Substitutions in a minibinder against an exported protein from Betaproteobacteria

The target is an exported protein from Betaproteobacteria, possibly a single domain of it.

Target sequence: MRRRFRTAAAVWAAGLSAAAAEPLPQLDLPRTTLTLNGQAAEVQMAADETSQQIGLMYRRRMPANEGMLFVFDQTAVQCLWMRHTPLPLTAAFIREDGRIASLHDMVPYSTRIHCSPEPVRYALEMNRGWFAGHGIGVGHLVRGLPVFR

Starting binder sequence: QDDDLDLSGVSEEEYNFAVDLTKKKLNEFIKKYNIKLSDSPYLIFRKFFPLILEKFKDKKLTFELVANIVRIVIDQKIKEYLQ

Co-folded model of the target and the binder:
């Protein structure tokens, strides 16, 4: 058995390359399709605390009809920010009944916090202008949301 | 200035009270739950914000304003700890 060579990982674990590397965006989350005002959106689902903490951080490009759906574990007032996030985004906070409660244009890299005005179960982040460009506003129903148990 | 916070309808006295109360409650929270200030500010915020929102339920403050006050207070506390 030849498992005894020092791997490049051990030299790596001495911290030289990991310390210099730029953090990587989240590209491997499960995906689903939402429908808003007849328009399809292809979204990654951030359904746990770790994936939600990262969100779209470090993501430099996102196709026009793609986004991220935050699936919270409880209906509550929820908050988002743009720390380490280069893309201009709009967030929709979405009630448990699937209707948009509020829309927030968010500034890249800002630590300003944007919160839902009422308890919500989801948030949907899309490229800035996507909601307005498809005639989607407060009160619109989002179809395809995952159902909770 | 500090941020583009919407202070409409909030007096300086009300804002300062909210900041002071948030500082007090954050100190109690850190002590009660043995919070490590080296943790991610996001994780500290996620755990603390629901608790402090309860203290502001009957105030004129929006959830968003409270959240930003909490963020500022947490950042200040971490900065002091790291110095």
């Amino acid at each position: 058995m030849r498992r005894r060579f020092r791997t490049a990982a051990a030299v790596w674990a001495a911290g030289l390359s990991a310390a210099a590397a730029e953090p990587l965006p989240q590209l491997d989350l499960p995906r689903t399709t939402l429908t808003l005002n007849g328009q399809a959106a292809e979204v990654q689902m951030a359904a746990d605390e770790t994936s939600q903490q990262i969100g779209l951080m470090y993501r430099r490009r996102m196709p026009a009809n793609e986004g991220m759906l935050f699936v919270f574990d409880q209906t509550a007032v929820q908050c988002l920010w743009m720390r380490h996030t280069p893309l201009p985004l709009t967030a929709a906070f979405i009630r448990e009944d699937g209707r948009i409660a509020s829309l927030h244009d968010m500034v890249p890299y800002s630590t300003r916090i944007h919160c839902s005005p009422e308890p919500v179960r989801y948030a949907l982040e899309m490229n800035r202008g996507w909601f307005a460009g498809h005639g989607i506003g407060v009160g619109h129903l989002v179809r395809g949301l995952p159902v909770f148990r | 200035q500090d941020d583009d916070l919407d202070l409409s309808g909030v007096s300086e006295e009300e804002y300062n009270f909210a900041v002071d109360l948030t500082k007090k409650k954050l100190n109690e929270f850190i002590k009660k739950y043995n919070i490590k200030l080296s943790d991610s500010p996001y994780l500290i915020f996620r755990k603390f914000f629901p608790l402090i929102l309860e203290k502001f339920k009957d105030k004129k403050l929006t959830f968003e304003l409270v959240a930003n006050i909490v963020r500022i207070v947490i950042d200040q506390k971490i900065k002091e700890y790291l110095q």

All structures and binding effects here are computed rather than measured, and they may be mistaken.

Step 1. Phe56Leu changes a residue in the binder's helix 2 that has no lasting contact with the target. Our calculations indicate that it is neutral toward complex formation, so the starting design remains the incumbent. Leu56 also stays off the target, while binder Arg71 gains a hydrogen bond to target Thr111. Away from the interface, one hydrophobic side chain apparently serves as well as the other.

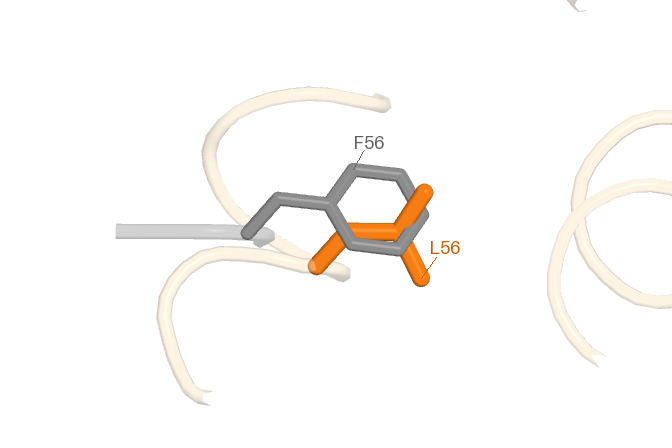
Phe56Leu, with no target residue close enough to draw; in the close-ups the old side chain is gray, the new one orange and target residues blue. The close-ups each come from a single predicted structure, whose polar contacts are dashed; a bond that most other predictions lack is treated as absent in the text.

Step 2. Asp4Asn alters a binder loop residue that makes a backbone hydrogen bond to target Arg112. Upon this substitution, the complex is predicted to form about as readily, and the incumbent stays. Asn4 makes the same bond, which probably needs no charge on the side chain.

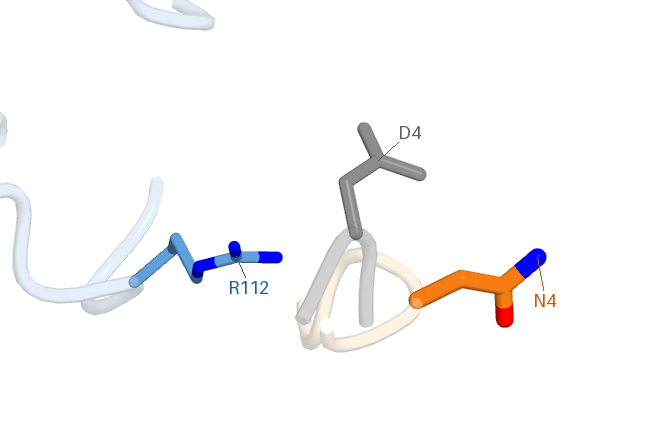
Asp4Asn beside target Arg112, with the old binder superimposed on the new pose.

Step 3. Arg46Lys replaces a helix 2 arginine that only grazes target Glu49, Gln52 and Gln78. The variant's predicted engagement with the target remains steady, and it is not carried forward. Lys46 forms a salt bridge with target Glu49. The pose shifts, and binder Phe63 leaves target Pro117 for Cys79 and Cys115. These changes may roughly cancel.

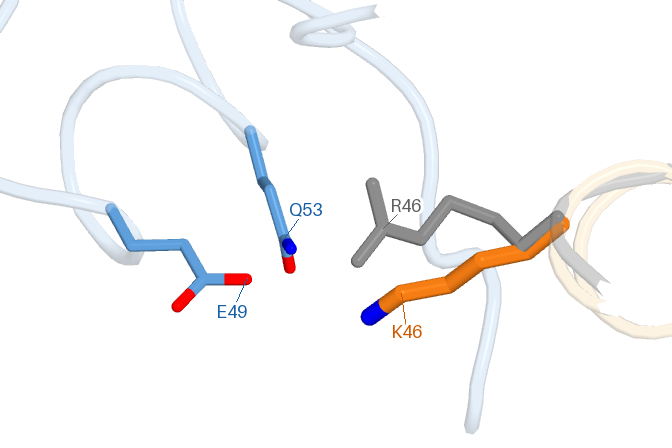
Arg46Lys with target Glu49 and Gln53, the old binder overlaid on the new pose.

Step 4. Val70Ala shortens a side chain in the binder's helix 3 that makes no consistent target contact. Our calculations indicate that it strongly favors complex formation, and the variant becomes the incumbent. Ala70 does not engage the target either. Elsewhere, binder Arg46, Phe49 and Glu64 gain packing against target Glu49, Val77 and Cys115, respectively, while the bond from binder Asp4 to target Arg112 is lost. The effect seems indirect: a smaller residue may let helices 2 and 3 settle into a better fit.

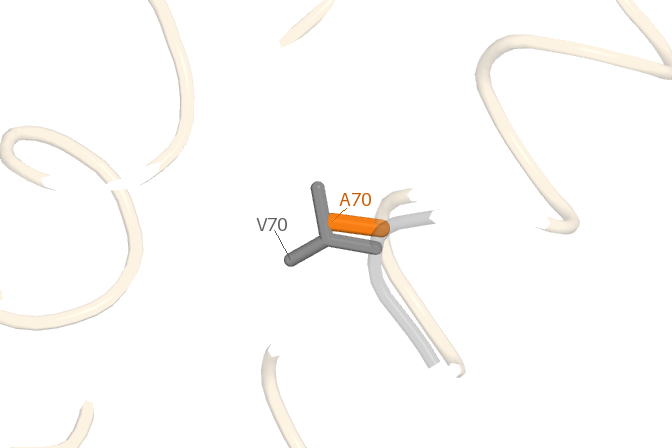
Val70Ala, with no target residue near enough to be shown.

Step 5. Phe49Gln puts a polar amide in place of a helix 2 ring that rests on target Val77 and Cys79. The complex is predicted to form far less readily, so the incumbent holds. Gln49 finds no stable contact and the pose moves, taking binder Leu53 off target Val77 and breaking the salt bridge from binder Asp75 to target Arg83. Glutamine is probably a poor cover for this nonpolar patch.

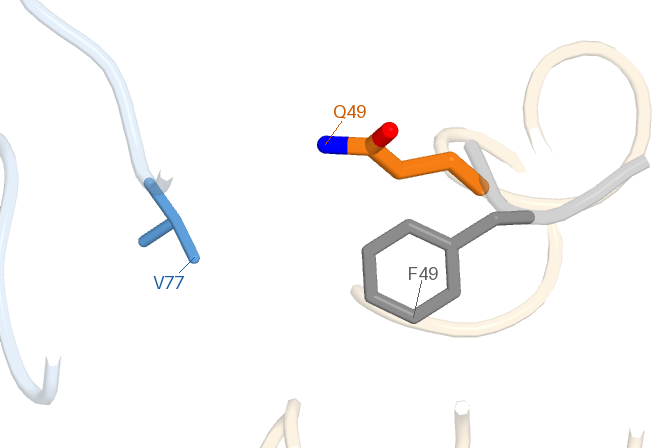
Phe49Gln near target Val77, with the old binder superimposed on the new pose.

Step 6. Phe45Val removes the ring one helical turn earlier, which packs against target Cys79 and Ile113. The variant's modelled engagement fades sharply, and it is set aside. Val45 no longer holds any target residue. In a shifted pose, binder Pro41 and Tyr42 move onto target Ile113 and Cys79, while binder Phe49 loses target Val77. Valine is hydrophobic too, so the missing property is probably reach or the breadth of the ring.

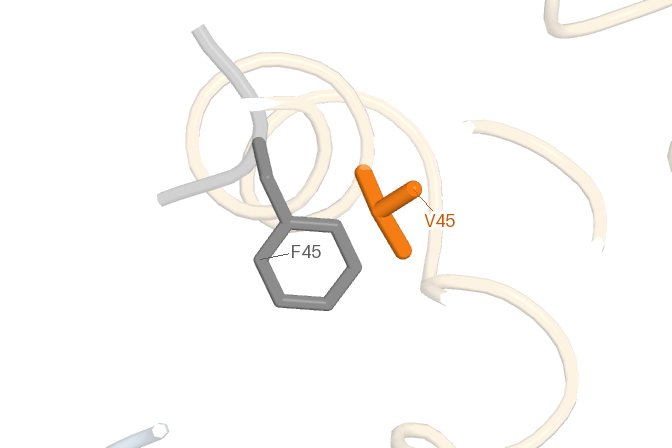
Phe45Val, with the old binder overlaid on the new pose and no target residue within drawing range.

Step 7. Phe63Trp enlarges a helix 3 ring that lies against target Val77 and Pro117. Our calculations indicate that it disfavors complex formation, and the incumbent is kept. Trp63 retains both partners and reaches target Glu118, but binder Leu53 loses its packing on target Val77 and binder Glu64 its packing on target Cys115. The larger ring may keep its neighbors from seating properly.

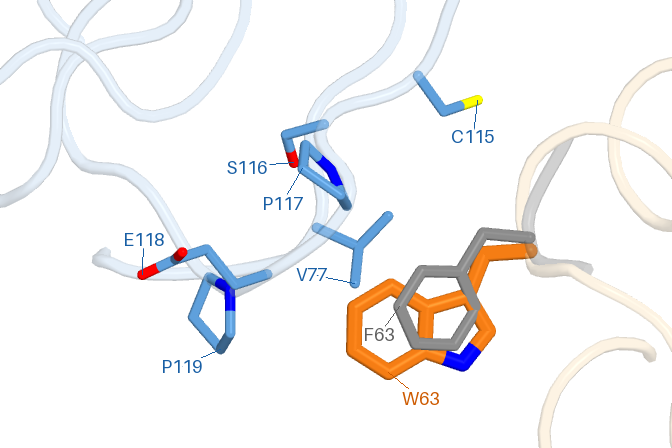
Phe63Trp with target Val77 and the stretch from Cys115 to Pro119.

Step 8. Phe63Asn replaces the same ring, on target Val77 and Pro117, with a small amide. The complex is predicted to form more readily, and this variant takes over as the incumbent. Asn63 still touches target Val77 and now hydrogen-bonds to the backbone of target Ser116, and the bond from binder Asp4 to target Arg112 returns. Read with the tryptophan result, this suggests that the target loop is better served by a compact polar partner than by bulk.

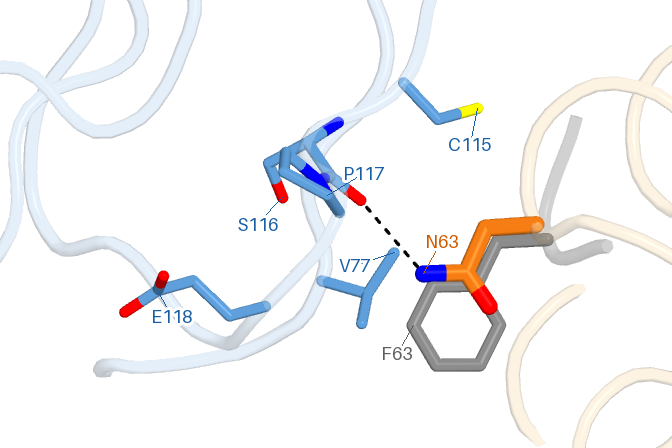
Phe63Asn with target Val77 and the stretch from Cys115 to Glu118.

Step 9. Asp39Gln changes a binder loop residue just before helix 2 that has no persistent target contact. The variant's predicted engagement fades markedly, and the incumbent stands. The calculation cannot place this variant on the target with confidence, so contacts offer no explanation. Aspartate might help shape the loop leading into the helix, but that is conjecture.

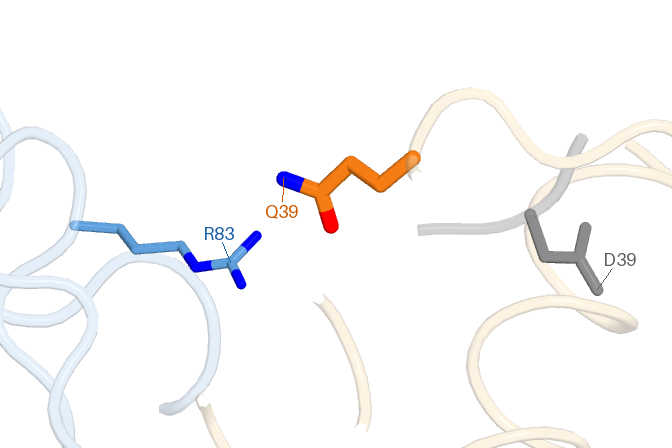
Asp39Gln near target Arg83, with the variant superimposed on the earlier design's pose.

Step 10. Arg71Glu reverses a charge in helix 3. The arginine packs against target Thr111 and Ile113 and hydrogen-bonds to the Thr111 backbone, while sitting close to the like charge of target Arg83. Our calculations indicate that the reversal strongly disfavors complex formation, so it is dropped. Glu71 does form a salt bridge with target Arg83 and packs against Trp81 and Ile113, but it lets go of Thr111. Binder Phe45 also loses target Ile113, and binder Glu64 and Asn68 lose their hydrogen bonds to target His104 and the Ile113 backbone. Arginine's reach and hydrogen bonding probably outweigh the repulsion it brings.

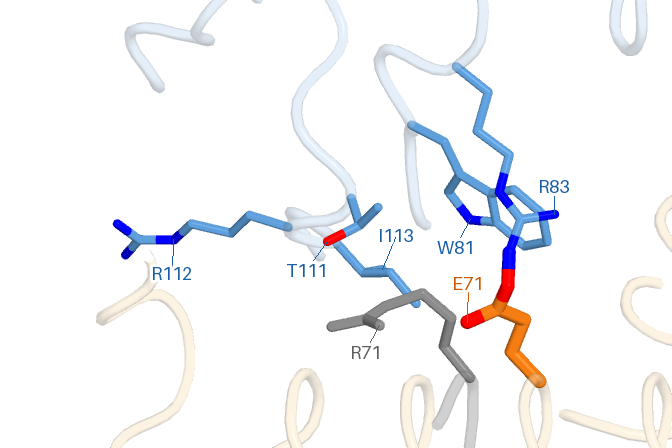
Arg71Glu with target Trp81, Arg83, Thr111, Arg112 and Ile113.

Step 11. Arg46Lys is tried on the present incumbent, where the arginine forms a salt bridge with target Glu49. The complex is predicted to form about as readily, and arginine is retained. Lys46 keeps the bridge, and binder Asp3 gains a hydrogen bond to target Thr111. As in step 3, either positive side chain seems adequate here.

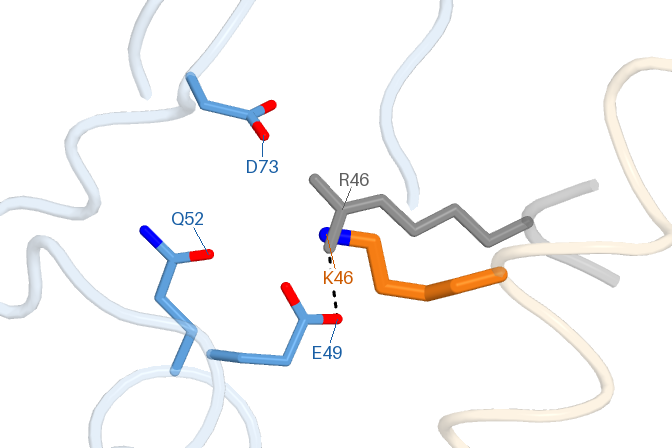
Arg46Lys with target Glu49, Gln52 and Asp73.

Step 12. Tyr42Val shrinks a helix 2 residue that lies against target Gln53 and Trp81. The variant's computed engagement fades, leaving the incumbent in place. Val42 keeps target Trp81 but loses Gln53. A short, branched side chain probably cannot span the target's helix and loop as the tyrosine ring does.

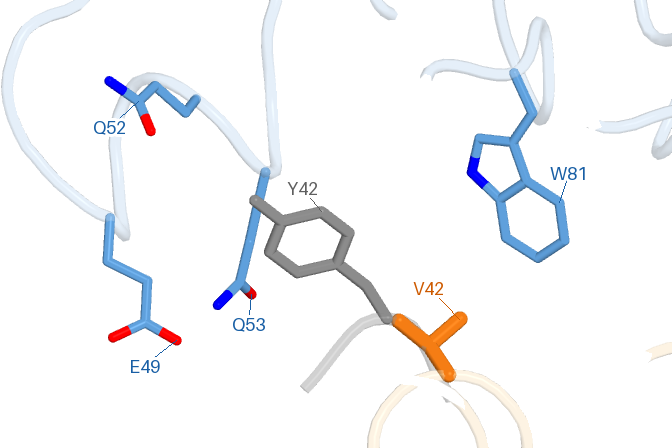
Tyr42Val with target Glu49, Gln52, Gln53 and Trp81.

Step 13. Leu53Phe enlarges a helix 2 residue that rests on target Val77. Our calculations indicate that it disfavors complex formation, and leucine stays. Phe53 touches both Val77 and Cys79 of the target, with no loss seen elsewhere, so the contacts do not account for the result. The rigid ring may fit poorly next to binder Phe49.

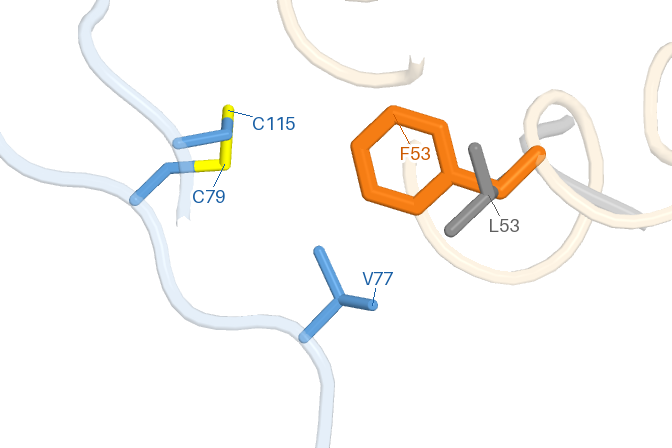
Leu53Phe with target Val77, Cys79 and Cys115.

Step 14. Asn68Ser shortens a helix 3 residue that packs against target Ile113 and hydrogen-bonds to its backbone. The complex is predicted to form less readily, and the incumbent is unchanged. Ser68 only brushes target Ile113, and the pose shifts. Binder Tyr42 comes off target Trp81, binder Phe45 comes off target Ile113, and binder Glu64 loses its bond to target His104. Serine, though polar, is probably too short to make the backbone bond.

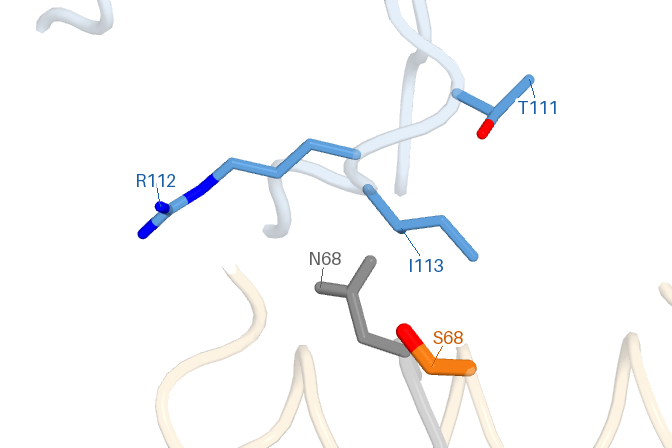
Asn68Ser with target Thr111, Arg112 and Ile113.

Step 15. Ala67Gly removes a helix 3 methyl group that packs against target Ile113. The variant's predicted engagement intensifies, and it becomes the incumbent. Gly67 makes only faint contact with target Ile113 and Cys115. Binder Asn63 gains a hydrogen bond to the backbone of target Pro117, while binder Glu64 gives up its bond to target His104 and its packing on Cys115. Glycine usually costs helix stability, but here it may let the helix lie closer to the target loop.

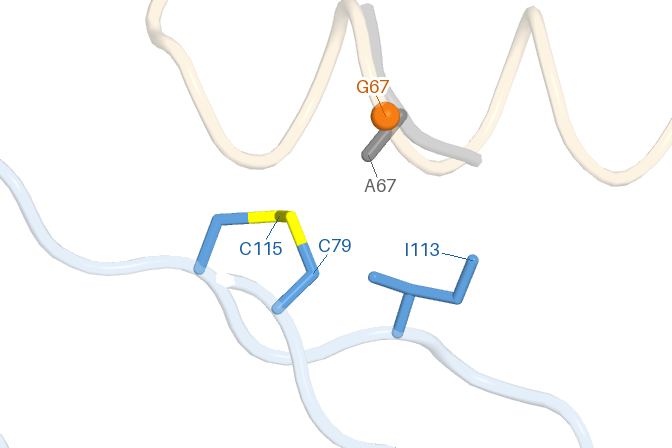
Ala67Gly with target Cys79, Ile113 and Cys115.

Step 16. Gly67Ser adds a small polar side chain where the glycine skims target Ile113 and Cys115. Our calculations indicate that it strongly disfavors complex formation, so glycine remains. Ser67 packs against target Ile113, but binder Asn63 loses its bond to the target Pro117 backbone and binder Asp75 its salt bridge with target Arg83. Both alanine and serine touch Ile113 more than glycine does and fare worse, which suggests that a side chain here props the helix away. Serine may also bury a hydroxyl without a partner.

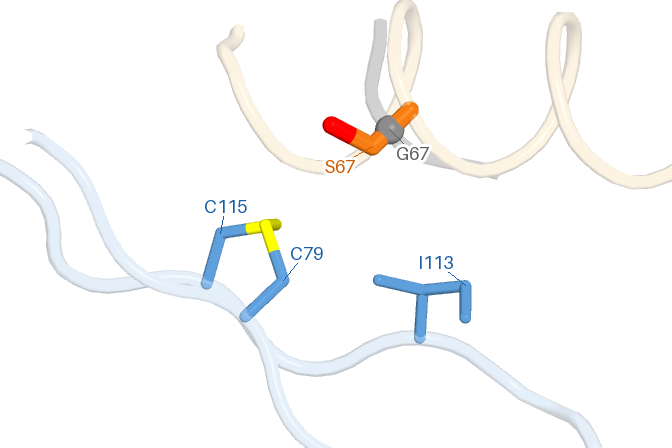
Gly67Ser with target Cys79, Ile113 and Cys115.

Step 17. Asn68Leu puts a nonpolar residue of similar size in place of the asparagine that packs against target Ile113 and bonds to its backbone. The complex is predicted to form less readily, and the incumbent is kept. Leu68 hardly meets target Ile113. The salt bridges from binder Arg46 to target Glu49 and from binder Glu64 to target Arg112 disappear, as does the bond from binder Asn63 to the target Pro117 backbone. With serine also falling short, this position seems to need both the length and the polarity of asparagine.

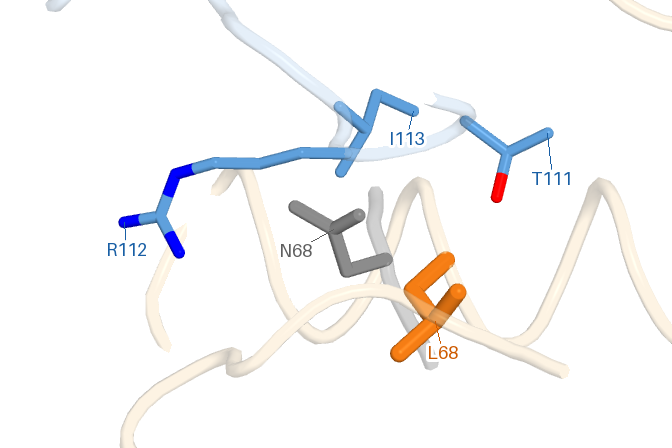
Asn68Leu with target Thr111, Arg112 and Ile113.

The best design overall is Phe63Asn/Ala67Gly/Val70Ala. It is predicted to bind far better than the starting design, and its interface is modelled with confidence.

Final binder sequence: QDDDLDLSGVSEEEYNFAVDLTKKKLNEFIKKYNIKLSDSPYLIFRKFFPLILEKFKDKKLTNELVGNIARIVIDQKIKEYLQ

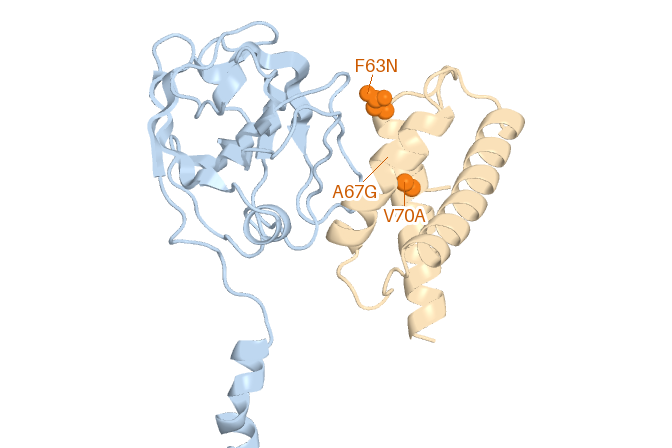
The final complex, with the target pale blue, the binder pale orange and the side chains that differ from the start as orange spheres.

From the binder's helix 2, the predictions favor hydrophobic cover for target Val77, Cys79, Trp81 and Ile113. Aromatic rings suit binder positions 42, 45 and 49, and leucine is preferred to phenylalanine at 53. Binder position 46 accepts arginine or lysine opposite target Glu49.

From helix 3, they favor hydrogen bonds to the backbone of the target loop running from Thr111 to Pro117, supplied by binder Asn63, Glu64, Asn68 and Arg71. Binder Glu64 and Asp75 also pair with target Arg112 and Arg83, although neither is varied here. Small residues do best among those tried at binder positions 67 and 70, glycine and alanine respectively, probably because they allow a closer fit.

The predictions argue against trimming the helix 2 rings or making binder position 49 polar, adding bulk at 53, 63 or 67, and replacing Asn68 with serine or leucine. They also disfavor trading binder Arg71 for glutamate, despite the salt bridge this offers, and changing binder Asp39 to glutamine, though the reason for that is unclear.